Minibinder variants against an Enterobacter tail fiber assembly protein

A phenylalanine on a short helical stretch marked this site on the Enterobacter tail fiber assembly protein, with three lysines of the starting binder gathered around its ring. The binder was a three-helix miniprotein of 65 residues. Nothing was measured in the laboratory: all structures and effects on binding were computed.

Target sequence: MKTTGIFKIYKPDNIQLEKDAEIIRENTGMDIIFLRDPNGELWHEAQYLFDKDTLKIAFDENDVIVMLSEDATFLNPVNCAVAEVKKDNVPAGVDESQTWMYRDGEIIPRIYTQDEFIAQAEAMKQQLMADTSSIIAPLQDAVDIGEATDAEVSSLHGWKKYRVLLNRVDISKAPDIEWPELPEDVA

Starting binder: MAKRTRIELWRAWKEAKKELKEVYKELLAQGVDPDSPVMKLIQMADKAGDGDPDKLKAFVEQLKQ

Predicted complex (target, then binder):
């Protein structure tokens, strides 16, 4: 079973690769990215060295699986290591949803740290705050110009109350967070 | 396009690569010389570690014409 180090973008020192990259850019507009791991292994070569009958996985510096393919030439392992796993050893339901990780030669369900839970909660809070502010802005404009309907005034009040509660959410309690309920909408 | 997640970009790339490999096989079956310029271009694109999935898709569509 082959496993690589983490691939990083590098400028090739092979004149033929540089010429090939220019030909591709001229004909397709693509800027080809070349990858090398800490041991000097080159992705444009290594992708052909895996067993054809294994699952290939790309996993990041936190061992999280971000991409998988039975054919390694489909992978683009920027900032990832690549490993192969015998198909009999692949758990049911493995996918690219970043809920799986590779550790000690095995694919396992992802283990989240407290900091990762906090980061997820912070991202969620920021997104909900932005979405809510976008809903509030036109409702507030209608009130400010004296043209809000009664429904718009009621909706504005509900969304502002939600935003106040949302702002108070303590993300340090992740993953055990009670998010405020969305305002009720008339069906 | 600029708003696609890394996962969505990976999926688009994989699909374009699959189509590129299928076009290559079809051209071989039609008797196109594997050493011809177009076939060498396809082989070089297939070796690439990354590229813009939209541009790869556009290249594949051009090959099908």
């Amino acid at each position: 079973m082959k496993t690589t180090g983490i691939f990083k973008i590098y400028k090739p020192d092979n004149i033929q690769l540089e010429k090939d990259a220019e030909i591709i850019r001229e004909n397709t507009g693509m800027d080809i990215i070349f990858l090398r791991d800490p041991n000097g292994e080159l992705w444009h070569e290594a992708q052909y060295l895996f067993d054809k009958d294994t699952l290939k996985i790309a996993f990041d510096e936190n061992d999280v699986i971000v991409m998988l393919s039975e054919d390694a030439t489909f992978l683009n392992p920027v900032n990832c290591a690549v490993a192969e796993v015998k198909k009999d050893n692949v758990p049911a339901g493995v996918d690219e949803s970043q809920t799986w990780m590779y550790r000690d030669g095995e694919i396992i369900p992802r283990i989240y740290t407290q900091d990762e839970f906090i980061a997820q909660a912070e991202a969620m809070k920021q997104q909900l705050m932005a979405d809510t502010s976008s809903i509030i802005a036109p409702l507030q404009d209608a009130v400010d110009i004296g043209e809000a309907t009664d429904a718009e005034v009621s909706s504005l009040h509900g969304w502002k109350k939600y935003r106040v509660l949302l702002n108070r959410v303590d993300i340090s309690k992740a993953p055990d967070i009670e998010w405020p309920e969305l305002p009720e909408d008339v069906a | 396009m600029a708003k696609r997640t890394r996962i969505e970009l990976w999926r688009a790339w994989k699909e374009a690569k699959k189509e590129l490999k299928e076009v290559y096989k079809e051209l071989l079956a039609q008797g196109v010389d594997p050493d011809s310029p177009v076939m060498k271009l396809i082989q070089m694109a297939d070796k690439a570690g990354d590229g813009d999935p939209d541009k790869l898709k556009a290249f594949v569509e051009q090959l099908k014409q």

The binder's first helix lay along target Met67, Thr73, Phe74 and Asn76. Its second helix, the following loop and its third helix covered a largely nonpolar patch around target Ile24, Met30 and Ile32. Each design made one change to the reference, meaning the best design so far, which at first was the starting binder.

What changing binder Lys17 to Asp did, basically, was reduce predicted binding sharply. The lysine, on the first helix, had rested against target Phe74 and donated a hydrogen bond to the backbone of Thr73. The variant could not be placed reliably on the target. A short, negative side chain probably could neither cover the ring nor sit comfortably by a backbone carbonyl.

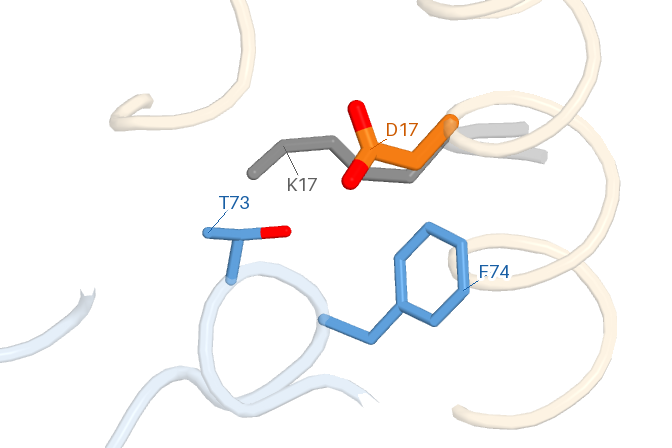
Binder Lys17 to Asp, with the old side chain in gray, the new one in orange, and target Thr73 and Phe74 in blue. Here and below, any dashes link polar atoms that lie close in one sampled model; the text goes by what most predictions agree on, which may be fewer bonds.

With Asp46 changed to Leu on the second helix, the binder was predicted to grip the target about the same, and the reference stayed. The aspartate had only grazed target Gln47, Tyr48 and Thr73, and leucine grazed just Tyr48. Some first-helix contacts shifted, but the added nonpolar surface apparently found little to cover.

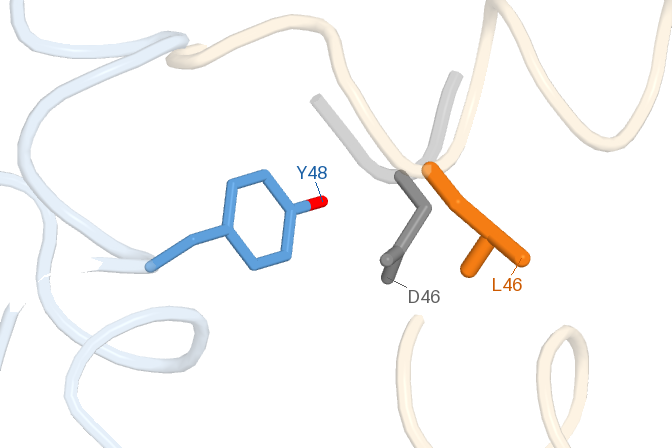
Binder Asp46 to Leu, beside target Tyr48.

Predicted affinity for the binder's Asp52 to Met variant stayed about level. This loop aspartate had brushed target Met30, while methionine found no lasting partner. Binder Trp13 and Asp50 gained hydrogen bonds to the target backbone without evident benefit, and the change was not kept.

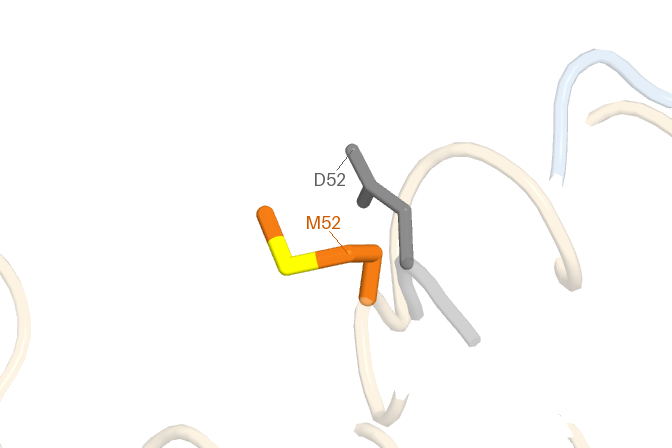
Binder Asp52 to Met, with no target residue near enough to be drawn.

According to the structural model, changing binder Leu41 to Asn left binding essentially unaffected. Leucine had reached from the second helix to target Ile24 and Asn27, whereas asparagine touched only Asn27. Tolerance of a polar residue suggested that this contact with Ile24 contributed little. The reference kept leucine.

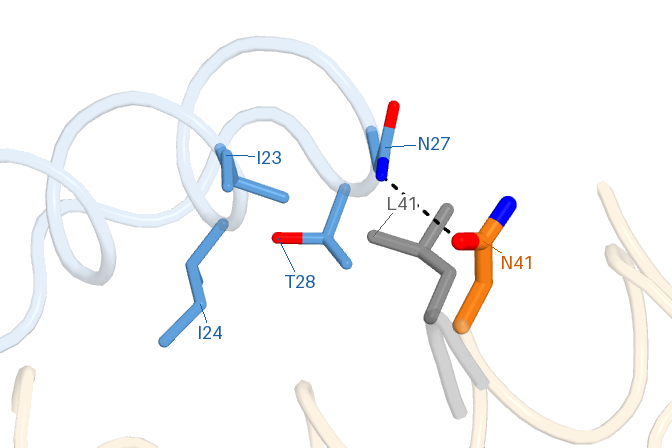
Binder Leu41 to Asn, with target Ile23, Ile24, Asn27 and Thr28.

Changing Met44 to Phe, on the same binder helix, basically left predicted binding as it was. Methionine had lain against target Asp20, Ile23 and Ile24. The ring gave up Ile23 and added Ala21, Ile32 and Phe34. The contacts did not explain why this wider reach brought no gain, and methionine stayed.

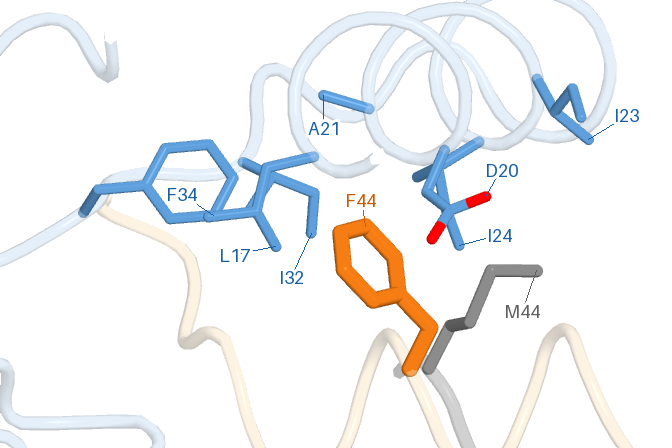
Binder Met44 to Phe, among target Asp20, Ala21, Ile23, Ile24, Ile32 and Phe34.

With Leu56 changed to Gly, the binder's modelled grip was worse. This third-helix leucine had leaned on target Met30, and without it no dependable binding arrangement emerged. Glycine removed the nonpolar side chain and may also have loosened the helix.

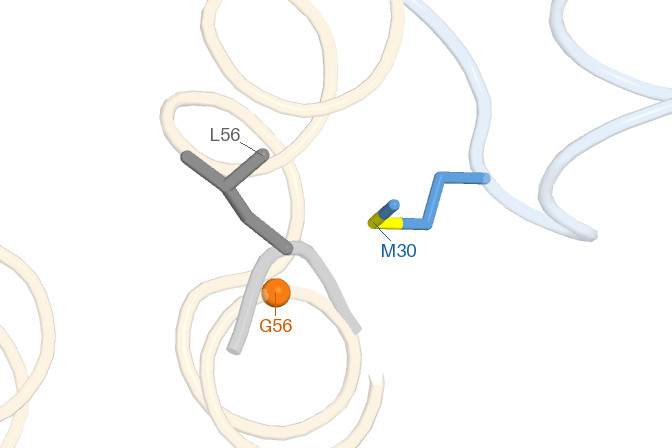
Binder Leu56 to Gly, next to target Met30.

Predicted affinity went down when binder Lys17 was changed to Arg. Arginine kept the contact with target Phe74 and the hydrogen bond to the Thr73 backbone, while adding packing against Thr73 and a hydrogen bond to Gln47. These contacts did not account for the loss, though the broad guanidinium group may have fitted less well than lysine's compact amine.

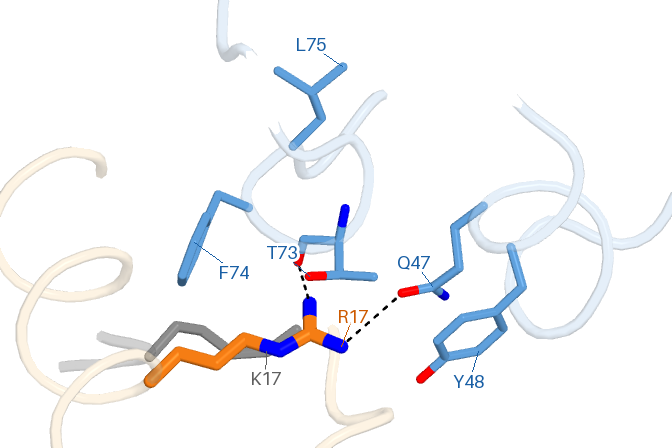
Binder Lys17 to Arg, with target Gln47, Tyr48, Thr73, Phe74 and Leu75.

In the model, changing binder Lys17 to Met greatly decreased binding. Lysine's contacts with target Thr73 and Phe74 gave way to an uncertain placement. Methionine has similar length and flexibility but no charge, which suggested that the amine mattered as well as the reach.

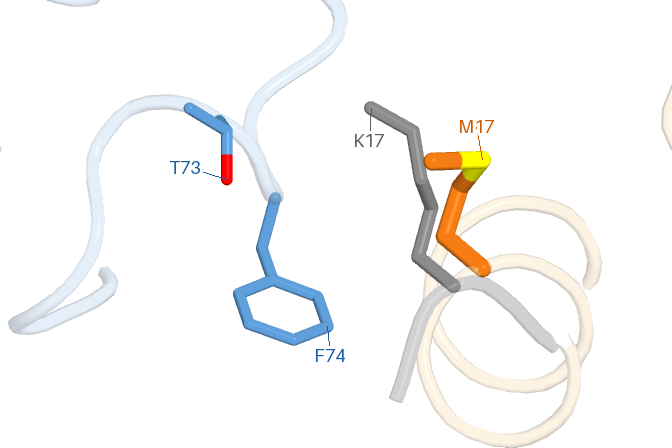
Binder Lys17 to Met, beside target Thr73 and Phe74.

What changing binder Lys17 to Val did was cut predicted binding severely, leaving no trustworthy complex to inspect. Valine probably could not reproduce lysine's reach across target Phe74 toward Thr73, and side chains that branch next to the backbone tend to suit helices poorly.

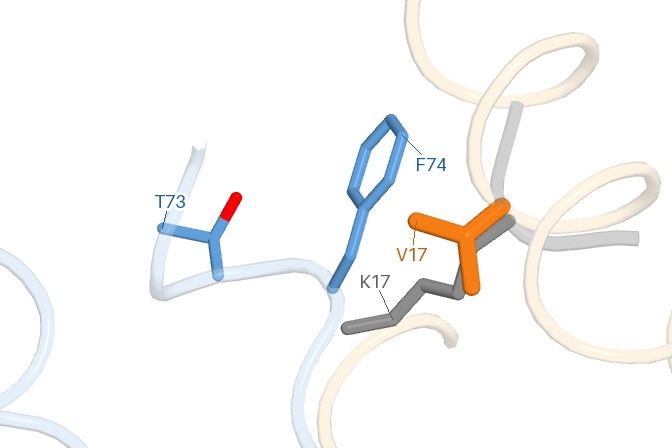
Binder Lys17 to Val, near target Thr73 and Phe74.

With Lys21 changed to Ile, one turn along the first helix, the binder was expected to grip far worse. This lysine had hydrogen-bonded to target Thr73 and lain against Phe74, but the variant settled into no clear position. An isoleucine side chain cannot make that bond, so nonpolar bulk alone seemed inadequate here too.

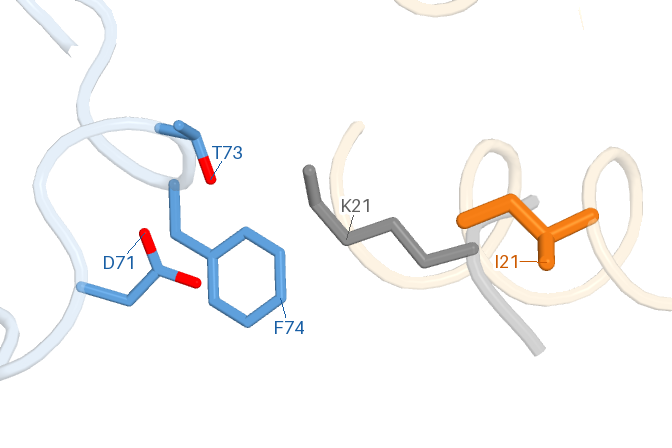
Binder Lys21 to Ile, with target Asp71, Thr73 and Phe74.

Computed affinity for the binder's Lys18 to Val variant stayed about the same, and the reference held. Both side chains touched target Phe74 from the first helix. Unlike binder Lys17 and Lys21, this lysine had made no hydrogen bond to the target, which may be why a small hydrocarbon could stand in for it.

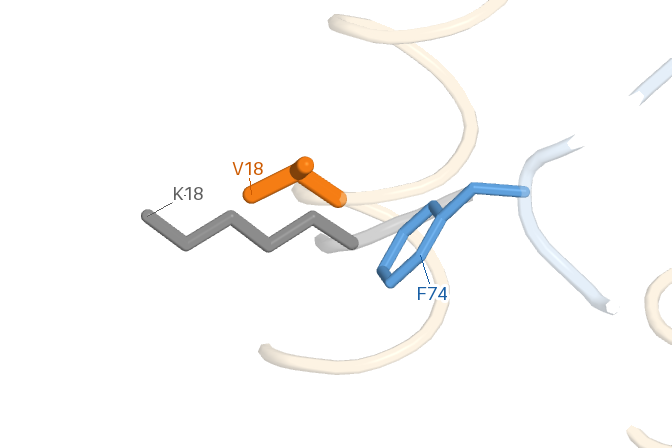
Binder Lys18 to Val, beside target Phe74.

According to the model, changing binder Lys17 to Ile decreased binding by a wide margin. No convincing arrangement replaced the one in which lysine met target Thr73 and Phe74. Although larger than valine, isoleucine presumably shared its drawbacks of early branching and no polar tip.

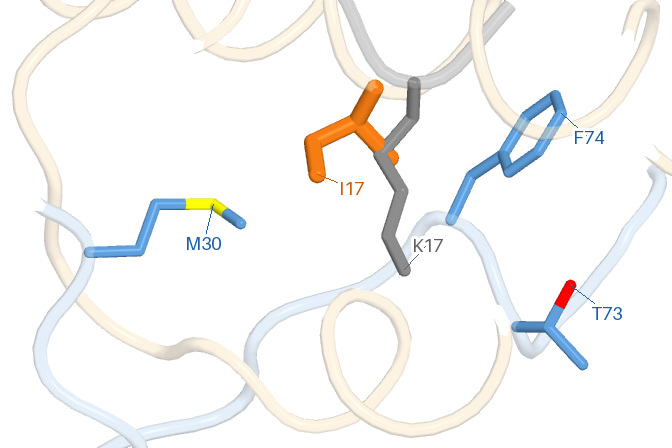
Binder Lys17 to Ile, with target Met30, Thr73 and Phe74.

Changing binder Lys14 to Ala, in effect, left predicted binding where it was. From the first helix, lysine had touched target Met67, hydrogen-bonded to the Leu68 backbone and formed a salt bridge with Glu96. Alanine merely skimmed target Phe74. The polar contacts may have done little more than repay the cost of displacing water. The change was not carried forward.

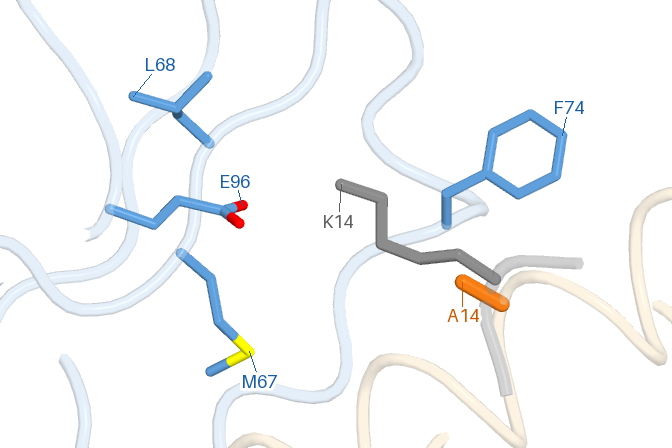
Binder Lys14 to Ala, among target Met67, Leu68, Phe74 and Glu96.

With Lys17 changed to Thr, the binder's predicted hold weakened. Threonine was probably too short to replace lysine against target Thr73 and Phe74. The loss was milder than with the similarly shaped valine, perhaps because of the hydroxyl, but the complex was too uncertain to show why.

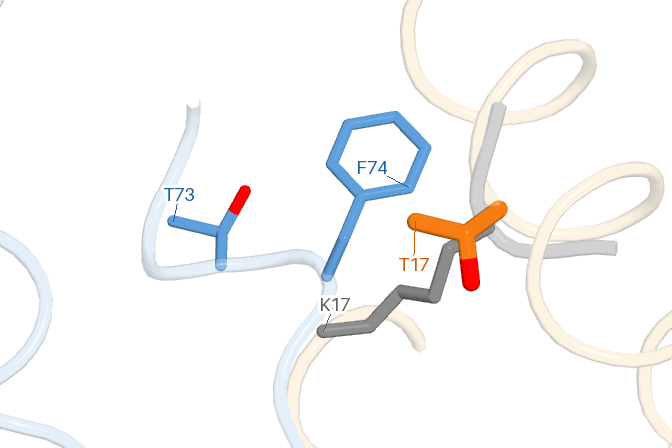
Binder Lys17 to Thr, next to target Thr73 and Phe74.

Predicted affinity for the binder's Ala48 to Tyr variant went up greatly. In the loop after the second helix, alanine had touched only target Ile32. Tyrosine kept that contact, reached target Leu17, Asp20, Ile24, Phe34 and His44, and hydrogen-bonded to Asp20. It appeared to fill a mostly nonpolar pocket while offering a hydroxyl to the acid there. Neighbouring contacts also shifted, with binder Asp50 exchanging target Ile33 for Met30. This design became the reference.

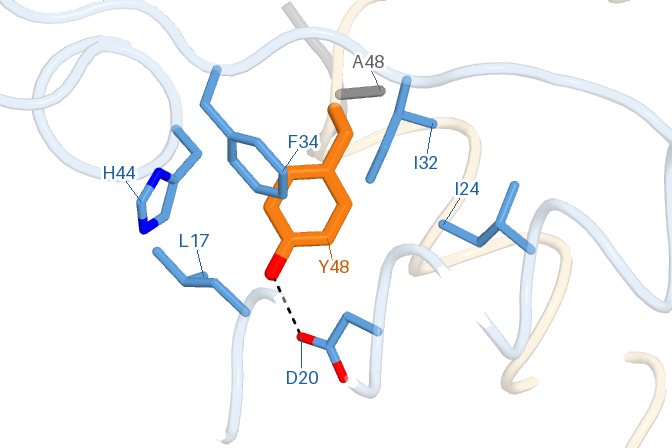
Binder Ala48 to Tyr, among target Leu17, Asp20, Ile24, Ile32, Phe34 and His44.

In the structural model, changing binder Asp50 to Ile in the same loop increased binding. Aspartate had sat against target Met30, with its backbone hydrogen-bonded to Asn76. Isoleucine lost that bond but covered both Met30 and Ile32, a greasy surface likely to prefer hydrocarbon to a charge. Binder Gly51 also gained a backbone-to-backbone hydrogen bond with target Asp31, and binder Phe59 reached Met30, although binder Tyr48 lost touch with target Ile24. This design, carrying both loop changes, became the reference.

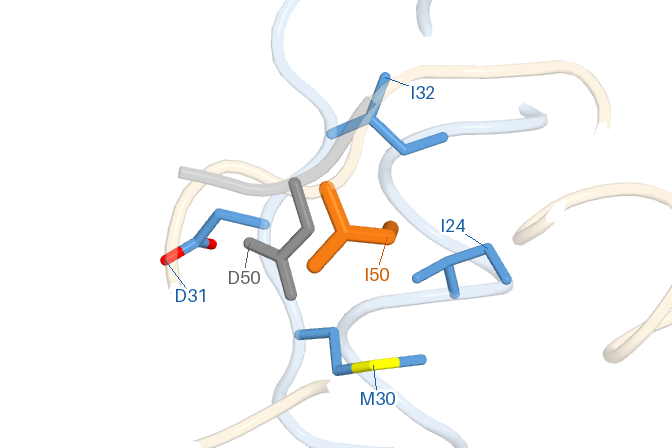
Binder Asp50 to Ile, with target Ile24, Met30, Asp31 and Ile32.

What changing binder Ile7 to Arg did was leave predicted binding much as before. Near the start of the first helix, isoleucine had touched target Gln98, and arginine touched Ser97 instead. No salt bridge formed with nearby target Glu96, so the new charge seemed to go unused. The reference kept isoleucine.

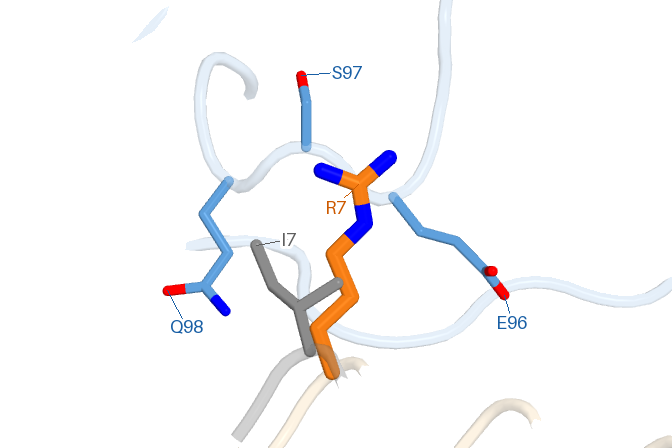
Binder Ile7 to Arg, near target Glu96, Ser97 and Gln98.

With Trp13 changed to Tyr on the first helix, the binder was predicted to grip the target better. In the reference, tryptophan had contacted target Phe74, Leu75 and Asn76, while tyrosine retained only Asn76. The backbone of binder Ile50 gained a hydrogen bond to Asn76, and binder Lys17 lost its bond to the target Thr73 backbone. The smaller ring may have let the loop settle, though the contacts alone did not explain the gain. The change was kept.

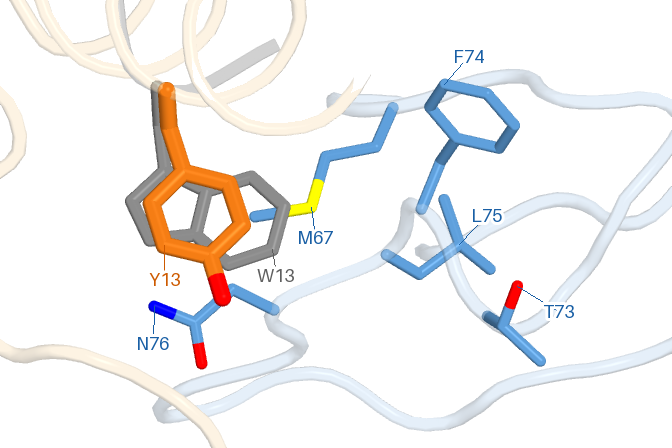
Binder Trp13 to Tyr, with target Met67, Thr73, Phe74, Leu75 and Asn76.

The best design overall combined Ala48 to Tyr, Asp50 to Ile and Trp13 to Tyr. Its interface was modelled with confidence, and its predicted binding was far better than that of the starting binder.

Best design: MAKRTRIELWRAYKEAKKELKEVYKELLAQGVDPDSPVMKLIQMADKYGIGDPDKLKAFVEQLKQ

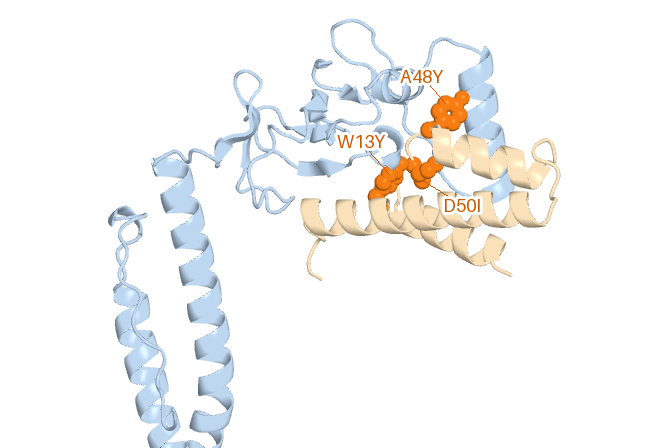
The whole complex, with the target in pale blue, the binder in pale orange, and the changed binder side chains Tyr13, Tyr48 and Ile50 as orange spheres.

The predictions favored a binder whose loop filled the target's nonpolar patch. Binder position 48 gained most, from a tyrosine that lay among target Leu17, Ile32, Phe34 and His44 and hydrogen-bonded to Asp20. Beside target Met30, binder position 50 did better with isoleucine than with an acid, and position 56 did better with leucine than with glycine. On the first helix, tyrosine was preferred to tryptophan at position 13, next to target Asn76.

At target Thr73 and Phe74, the predictions favored long, slender, positively charged lysines at binder positions 17 and 21. Every replacement tried at 17 lost ground, even arginine, as did the single one tried at 21. Because the best design lacked the Lys17 hydrogen bond, that bond alone was unlikely to explain the preference. Binder positions 7, 14, 18, 41, 44, 46 and 52 each tolerated the one change tried, without clear benefit. The changes most worth avoiding were an acid at 17 and nonpolar side chains in place of either Lys17 or Lys21.